A tyrosine lying on a strand, flanked in sequence by leucine and valine, offers an aromatic landmark on the target, a DUF4279 domain-containing protein from Spirosoma. The binder is an 80-residue miniprotein. Nothing here is measured: structures and binding effects alike are computational predictions.

Target sequence: MKREICYLNTDLNLIAPYDLAPLAQALVAHGVLFSLYVGPYQNGLWSATFETSGSSSEPDLTIGVMLMAIDGLDEPSRKLWAACTRREFDIGYECGDEPRVFSQHLSTTILARIAGVGARVVLTLYAANPHSGSKLDEK

Starting binder: MDIVEKIRAFMEEKGIEFEIEEEPLSEDEARLHVKLEGVDFEFLLRRSKADDTAFLKAIMRVTENQELKQFLYNMLLDLR

Here is the predicted structure of the unmutated complex.
């Protein structure tokens, strides 16, 4: 089996002790972000998850688009952003057997901007599992 | 219960009009044909957490039903 590592997407995830709907509306206002979920989370917290409206083949470019939306927030929305208890860019990959070495960059400009908005980076690596769960022809 | 069957059960319970037809392609792959809220799409499901996550997100992108979105989001949390 010769599976290649594949970049899937980057999600912007927010957690807050207050309803995130107003901040989410501000983040999607210019059409570059799409809100996948905005609503209750765990323990009385609230969650919001965003993707870019378009797709990109690289996390550096995707995060750049997300940062443009964050940079465009007005002052009341910036206060809501700053009050989130979690702000993260979640970079997702499906792992494979090849290449033996895989490298992905985040530019120094993007890294500085991520830190500047008080966000963290998460790498989510899904293991390759060709036979997870039930098999279609198992009898 | 696999994710497709959980989704079918929820939609039936809530009276949500939908179709999900599974077309087996191999031992561990199926093509899903989905009709929901006036949108038709196909999804290749290969029995991985990455594909399960992507399928849930594909439905979440289509639906305007907040109850369904919350159900799907909770399924995403359970996959992690």

That tyrosine is target Y37, which, with target Y41, faces the binder's helix 3. Helix 2 runs from target Y126 and E94 across the acidic pair D11 and E51 to F34 and L36. Each trial edits the best binder so far, the incumbent, and is compared with it.

Trial 1 makes D28E, in a loop grazing target L136, and L77Y, where helix 3 rests on target Y41. The pair is expected to weaken the complex greatly. The binder sits differently, with E28 free and Y77 against target N129 and K135, hydrogen-bonding to the latter's backbone. These new contacts apparently cannot make up for the original arrangement.

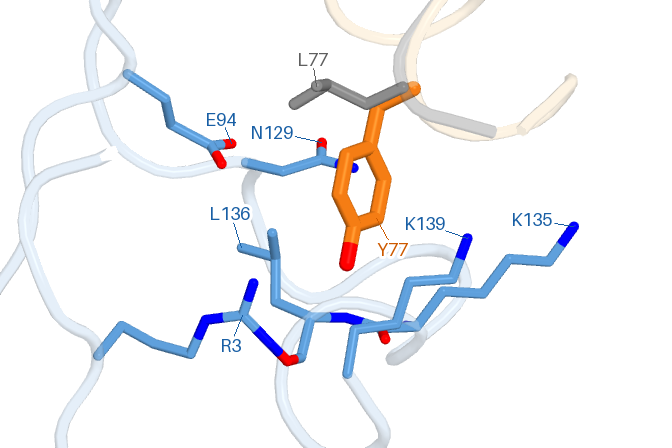
L77Y, with the old binder laid onto the new pose, shows the old side chain in gray, the new in orange and target residues including N129 and K135 in blue. Here and below, any dashes link polar atoms that lie close in one sampled model; the text counts only contacts that most of the models share.

Trial 2 combines P24A, away from the interface, with K49E and Y73K. K49 leans on target Y126, while Y73 lies against target Y37, Y41 and S47, hydrogen-bonding to the serine. Bearing these edits, the binder is predicted to bind far less strongly. No reliable placement emerges, perhaps because one charge is reversed and another replaces a ring among aromatics.

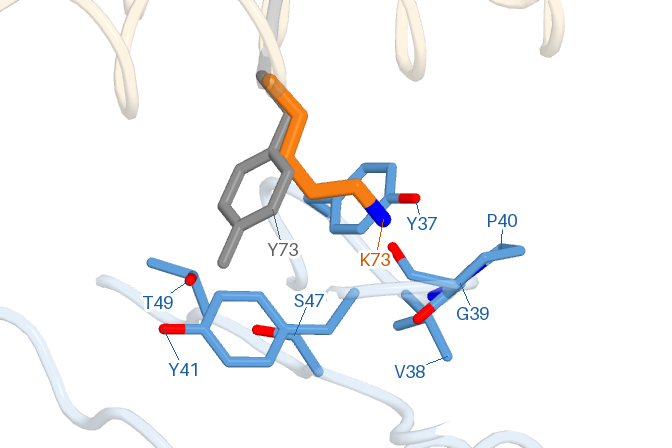
Y73K is overlaid on the earlier pose near target Y37, Y41 and S47.

Trial 3 tries Y73F at that aromatic patch, plus R61T in helix 2, where arginine touches target F34 and forms a salt bridge with target E51. Introducing both lowers predicted binding. The binder shifts, F73 keeps its neighbours without the hydrogen bond, and T61 only grazes target F34 and L36. The lost arginine contacts are a plausible cost.

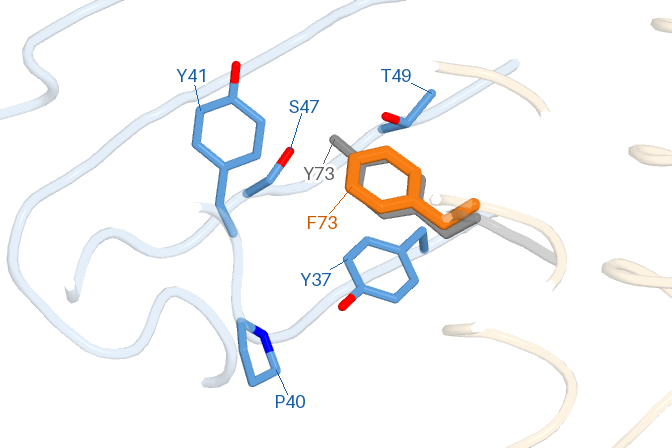
Y73F is shown with target Y37, Y41 and S47.

Trial 4 joins Y73F to K49Y and T53A, at helix 2 positions that respectively lean on and brush target Y126. These edits are expected to strengthen the complex, and all enter the incumbent. In a shifted pose, Y49 meets target Y126 and A127, A53 settles against target Y126, and F73 retains its patch, although binder S48 loses a hydrogen bond to target E94. A ring and a small neighbour may fit the target tyrosine better, but no edit is tested alone.

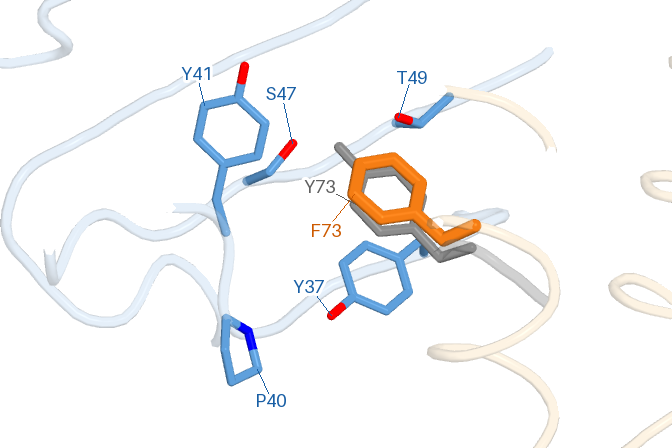
Y73F appears among target Y37, P40, Y41 and S47.

Trial 5 makes Q70S and F73S in helix 3, where both old residues contact target Y37. Bearing two serines, the binder is modelled as binding much less strongly. Both still reach that tyrosine, but S73 loses target Y41 and S47. Serine seems too small to span the patch, and contacts gained elsewhere do not compensate.

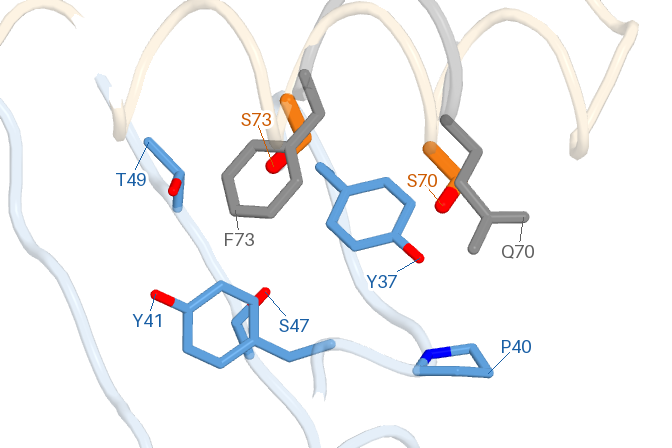
F73S and Q70S are shown with target Y37, Y41 and S47.

Trial 6 pairs F73V, at the aromatic patch, with K57A in helix 2, where lysine bridges target D11 and E51 and rests on target L36. Introducing them sharply lowers predicted binding. The binder finds no dependable position, plausibly because alanine cannot pair with the acids and valine covers less surface than a ring.

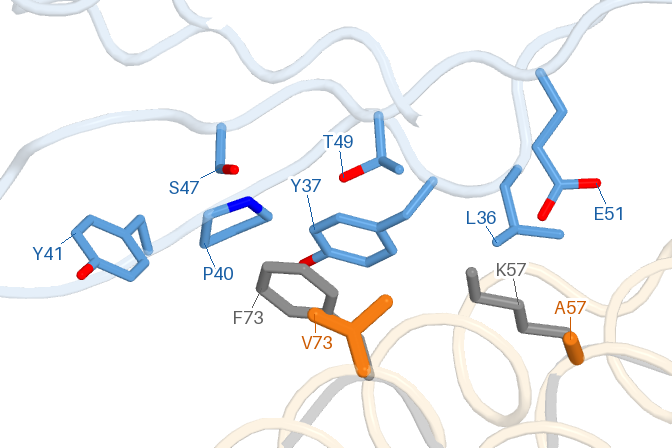
F73V and K57A are overlaid on the earlier pose near target L36, Y37 and E51.

Trial 7 makes S48D, in a loop brushing target R3 and E94, and the reversions Y49K and F73Y, at the rings facing target Y126 and Y37 respectively. The set is expected to weaken the complex. D48 sits near the like-charged target E94, K49 only skims its partners, and Y73 regains its hydrogen bond but loses target Y41. Repulsion and looser packing could both contribute.

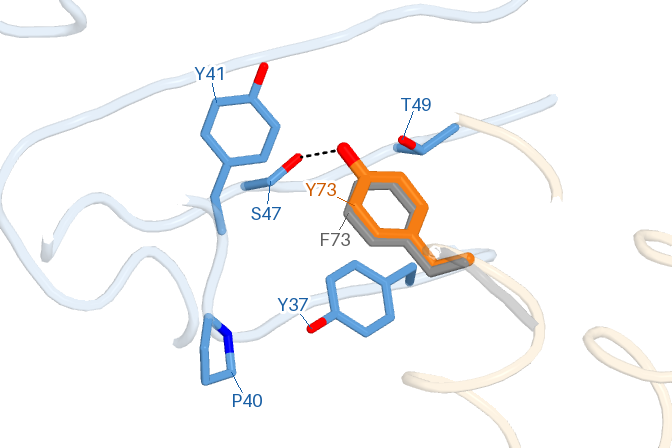
F73Y is drawn beside target Y37, Y41 and S47.

Trial 8 combines R46Y, A50K and L77I. R46, on strand 3, forms a salt bridge with target E94, A50 sits against target E94 and Y126, and L77 meets target Y41. So edited, the binder is predicted to bind far less strongly. Y46 merely brushes target H131, K50 adds target L8, and I77 keeps its partner. The missing salt bridge, or crowding at position 50, may be responsible.

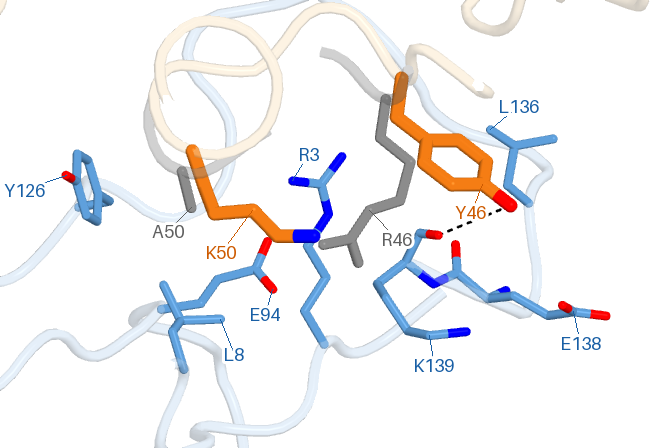
A50K and R46Y are shown with target L8, E94 and Y126.

Trial 9 edits helix 3 with Q66L, F73L and L77Y. Q66 hydrogen-bonds to the backbone of target V38, and the other two cover the aromatic patch. Introducing the three greatly lowers computed binding. Y77 keeps target Y41, but L66 makes only glancing contacts and L73 retains just target Y37. Greasy side chains seem a poor substitute for a hydrogen bond and a broad ring.

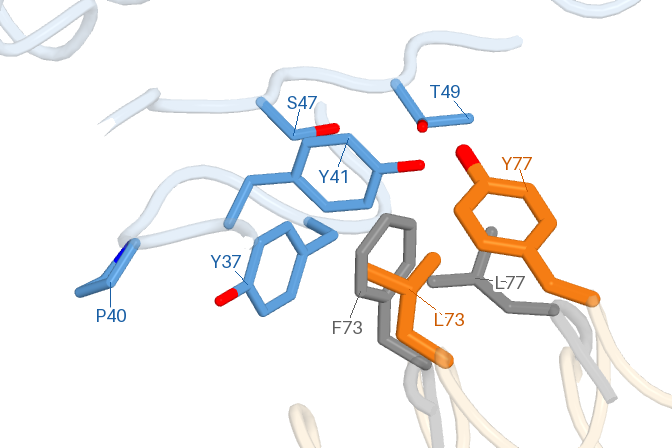
F73L and L77Y appear with target Y37, P40 and Y41.

Trial 10 makes Y49I, at the contact with target Y126 and A127, and K57L, opposite the target's acidic pair. Together they are expected to weaken the complex severely. No trustworthy pose results. Leucine can mimic lysine's hydrocarbon stem but not its charge, a likely problem, though the lost ring may matter too.

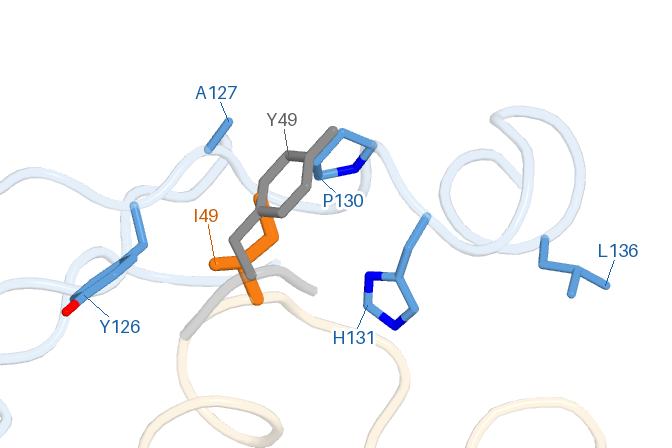
Y49I is shown near target Y126 and A127.

Trial 11 tests R46N, at the salt bridge to target E94, with F73A at the aromatic patch. Bearing both, the binder is predicted to bind much less strongly. N46 has no lasting contact, A73 reaches only target Y37, and binder Q66 and K69 lose their hydrogen bonds to the target backbone. Shortening two anchors probably loosens the wider interface.

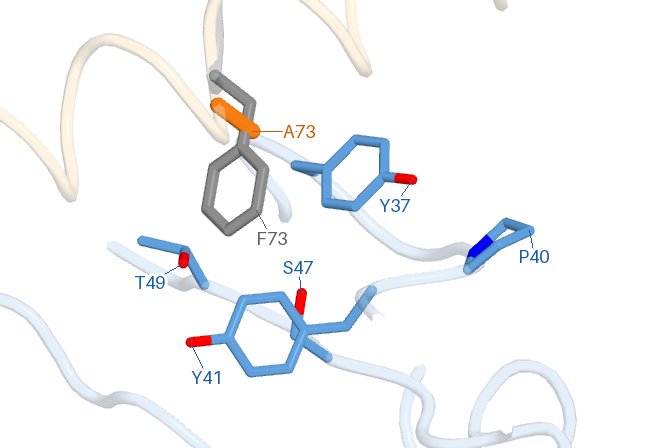
F73A is drawn with target Y37, Y41 and S47.

Trial 12 makes S48T, where serine grazes target R3 and E94, and A54M, at a helix 2 position with no steady partner. Introducing them raises predicted binding, and both join the incumbent. T48 lightly touches target E94 and N129, while M54 reaches target L8. That added hydrophobic contact is an appealing explanation, although the two edits are not separated.

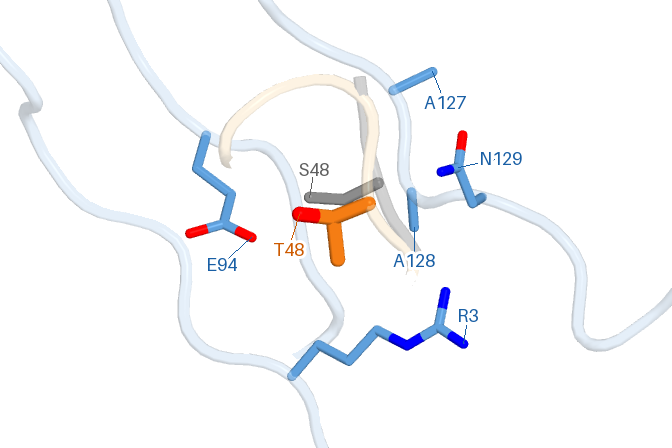
S48T is shown with target R3, E94 and N129.

Trial 13 combines A30W, off the interface on strand 2, with R46H and M54H, whose old residues engage target E94 and L8 respectively. The combination is expected to weaken the complex greatly. W30 finds no partner, H46 only brushes target R3, and H54 stays on target L8. Losing the salt bridge may hurt, as may setting a more polar side chain against leucine.

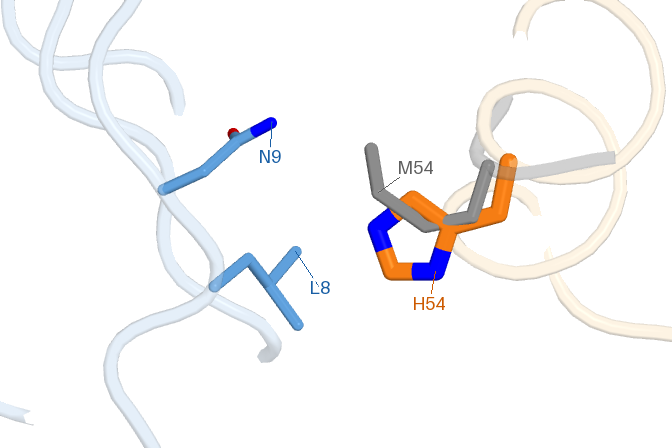
M54H appears beside target L8 and N9.

Trial 14 makes R47P, in a loop skimming target N129, P130 and H131, and L56I, at a noncontacting helix 2 position. Bearing these, the binder binds with about the same predicted strength, so the incumbent stays. P47 forms a backbone-to-backbone hydrogen bond with target H131, and I56 remains uninvolved. The new bond brings no evident net gain.

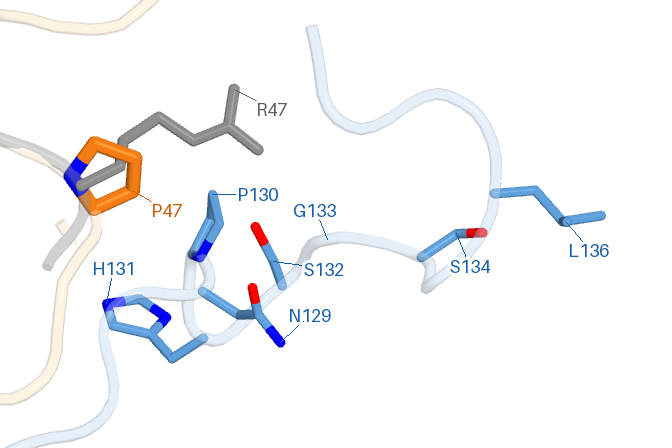
R47P is shown with target N129, P130 and H131.

Trial 15 repeats R47P in that loop and adds Q70G, where glutamine lies against target Y37. Introducing both leaves modelled binding roughly intact, and neither is kept. The backbone bond to target H131 recurs, while G70 hardly meets the tyrosine. The glutamine contact looks dispensable, unless proline offsets its loss.

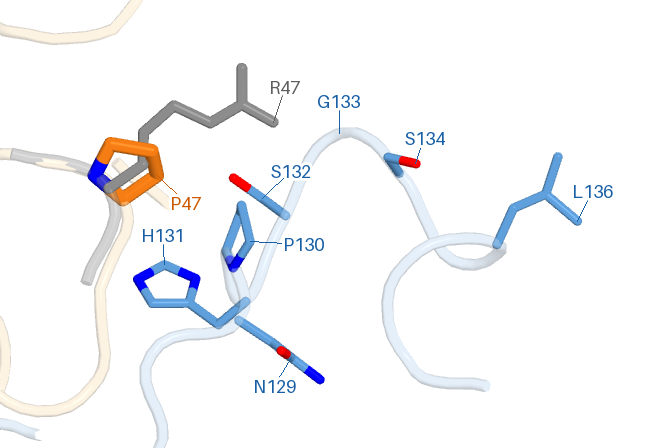
R47P is drawn near target P130, H131 and S132.

Trial 16 brings together E29Q, on strand 2 without a partner, R47Q, at the light contact around target P130, and K57L, at the bridges to target D11 and E51. They are expected to weaken the complex drastically. The binder cannot be placed with confidence, as in every variant so far lacking K57, which points toward that charge without isolating it.

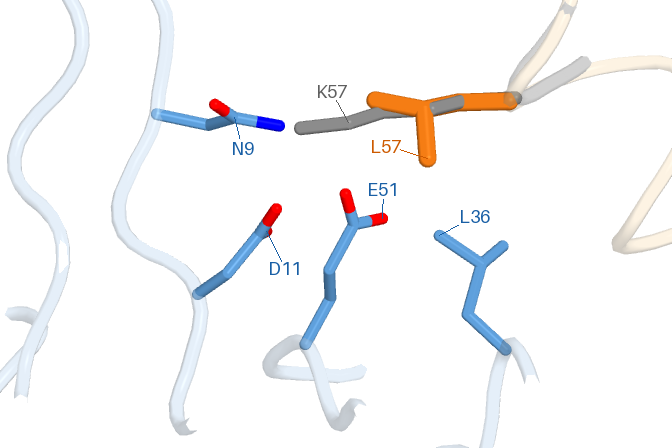
K57L is overlaid on the earlier pose near target D11, L36 and E51.

Trial 17 makes E37N in a noncontacting binder loop, Y49P against target Y126 and A127, and Q66N at the bond to target V38. With these edits, the binder is predicted to bind less strongly. P49 meets target Y126 and N129, but neither asparagine holds a contact. M54 also leaves target L8, and K69 loses its bond to target L36, so proline may be altering how the binder sits.

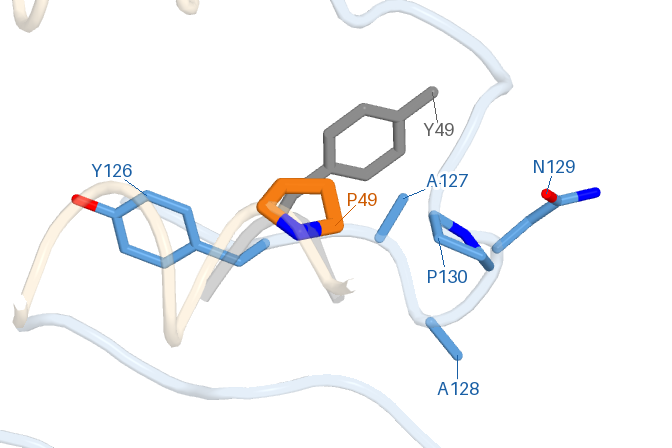
Y49P is shown with target Y126, A127 and N129.

Trial 18 pairs R47P, beside the target's H131 loop, with L77Q, where leucine rests on target Y41. Introducing them leaves predicted binding about level, and the incumbent stands. P47 again bonds to the backbone of target H131, Q77 disengages, and Q70 gains a hydrogen bond to target Y37. The leucine contact is either modest or compensated.

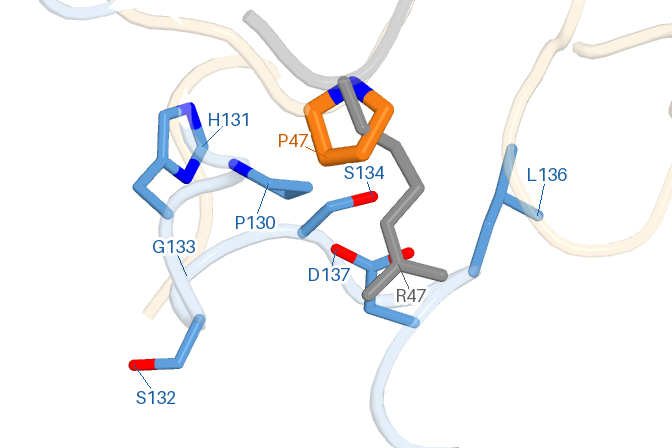
R47P appears with target P130, H131 and S132.

Trial 19 revisits Q66N, at the bond to target V38, alongside K6R in helix 1 and N74Q in helix 3, neither at a contact. These edits are expected to leave the complex essentially unchanged, and none is kept. No new residue engages the target, and the contacts of K69 and Q70 lapse too. This tolerance suggests that Y49P was the likelier liability in trial 17.

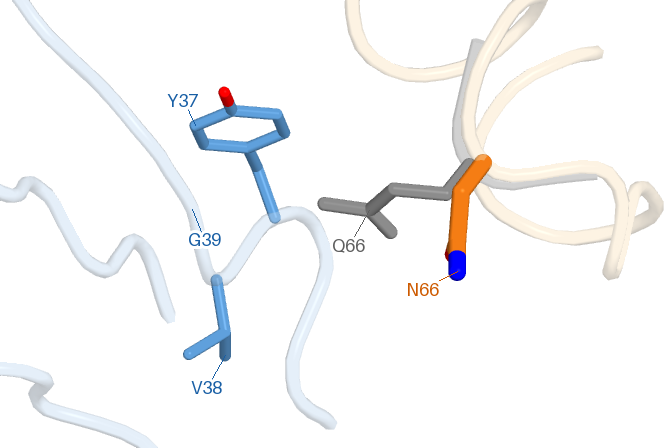
Q66N is shown with target Y37, V38 and G39.

The best design overall comes from trial 12. It carries S48T, K49Y, T53A, A54M and Y73F, and is predicted to bind far better than the starting binder.

Final binder: MDIVEKIRAFMEEKGIEFEIEEEPLSEDEARLHVKLEGVDFEFLLRRTYADDAMFLKAIMRVTENQELKQFLFNMLLDLR

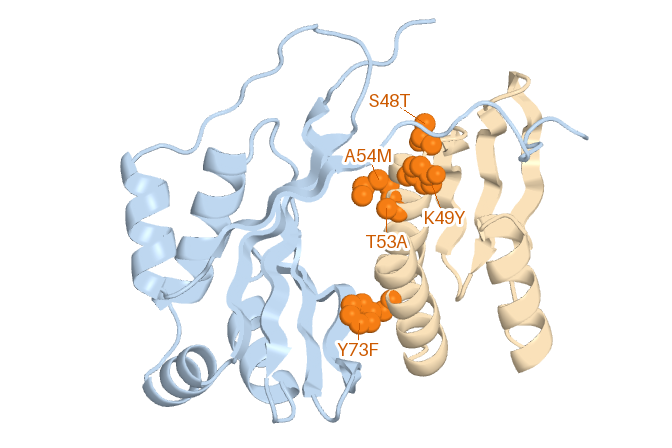
The whole final complex shows the target in pale blue and the binder in pale orange, with side chains that differ from the start as orange spheres.

The predictions favor a binder that answers the target's acids with long, positive side chains: K57 for target D11 and E51, R61 for target E51, and R46 for target E94. Binder R80 also pairs with target D90, though no trial tests it. Around these charges, they favor a ring at binder position 73 spanning target Y37 and Y41, a tyrosine at 49 with small residues at 50 and 53 against target Y126, and methionine at 54 reaching target L8, accompanied by threonine at 48.

Binder positions 47, 66, 70 and 77 look more forgiving, although both variants with tyrosine at 77 fare badly. The changes to avoid are removing the positive charges at 46, 57 or 61, replacing the ring at 73 with a small, aliphatic or charged side chain, and placing acids at 48 or 49. Because the edits always come in groups, each of these preferences is an inference from combinations.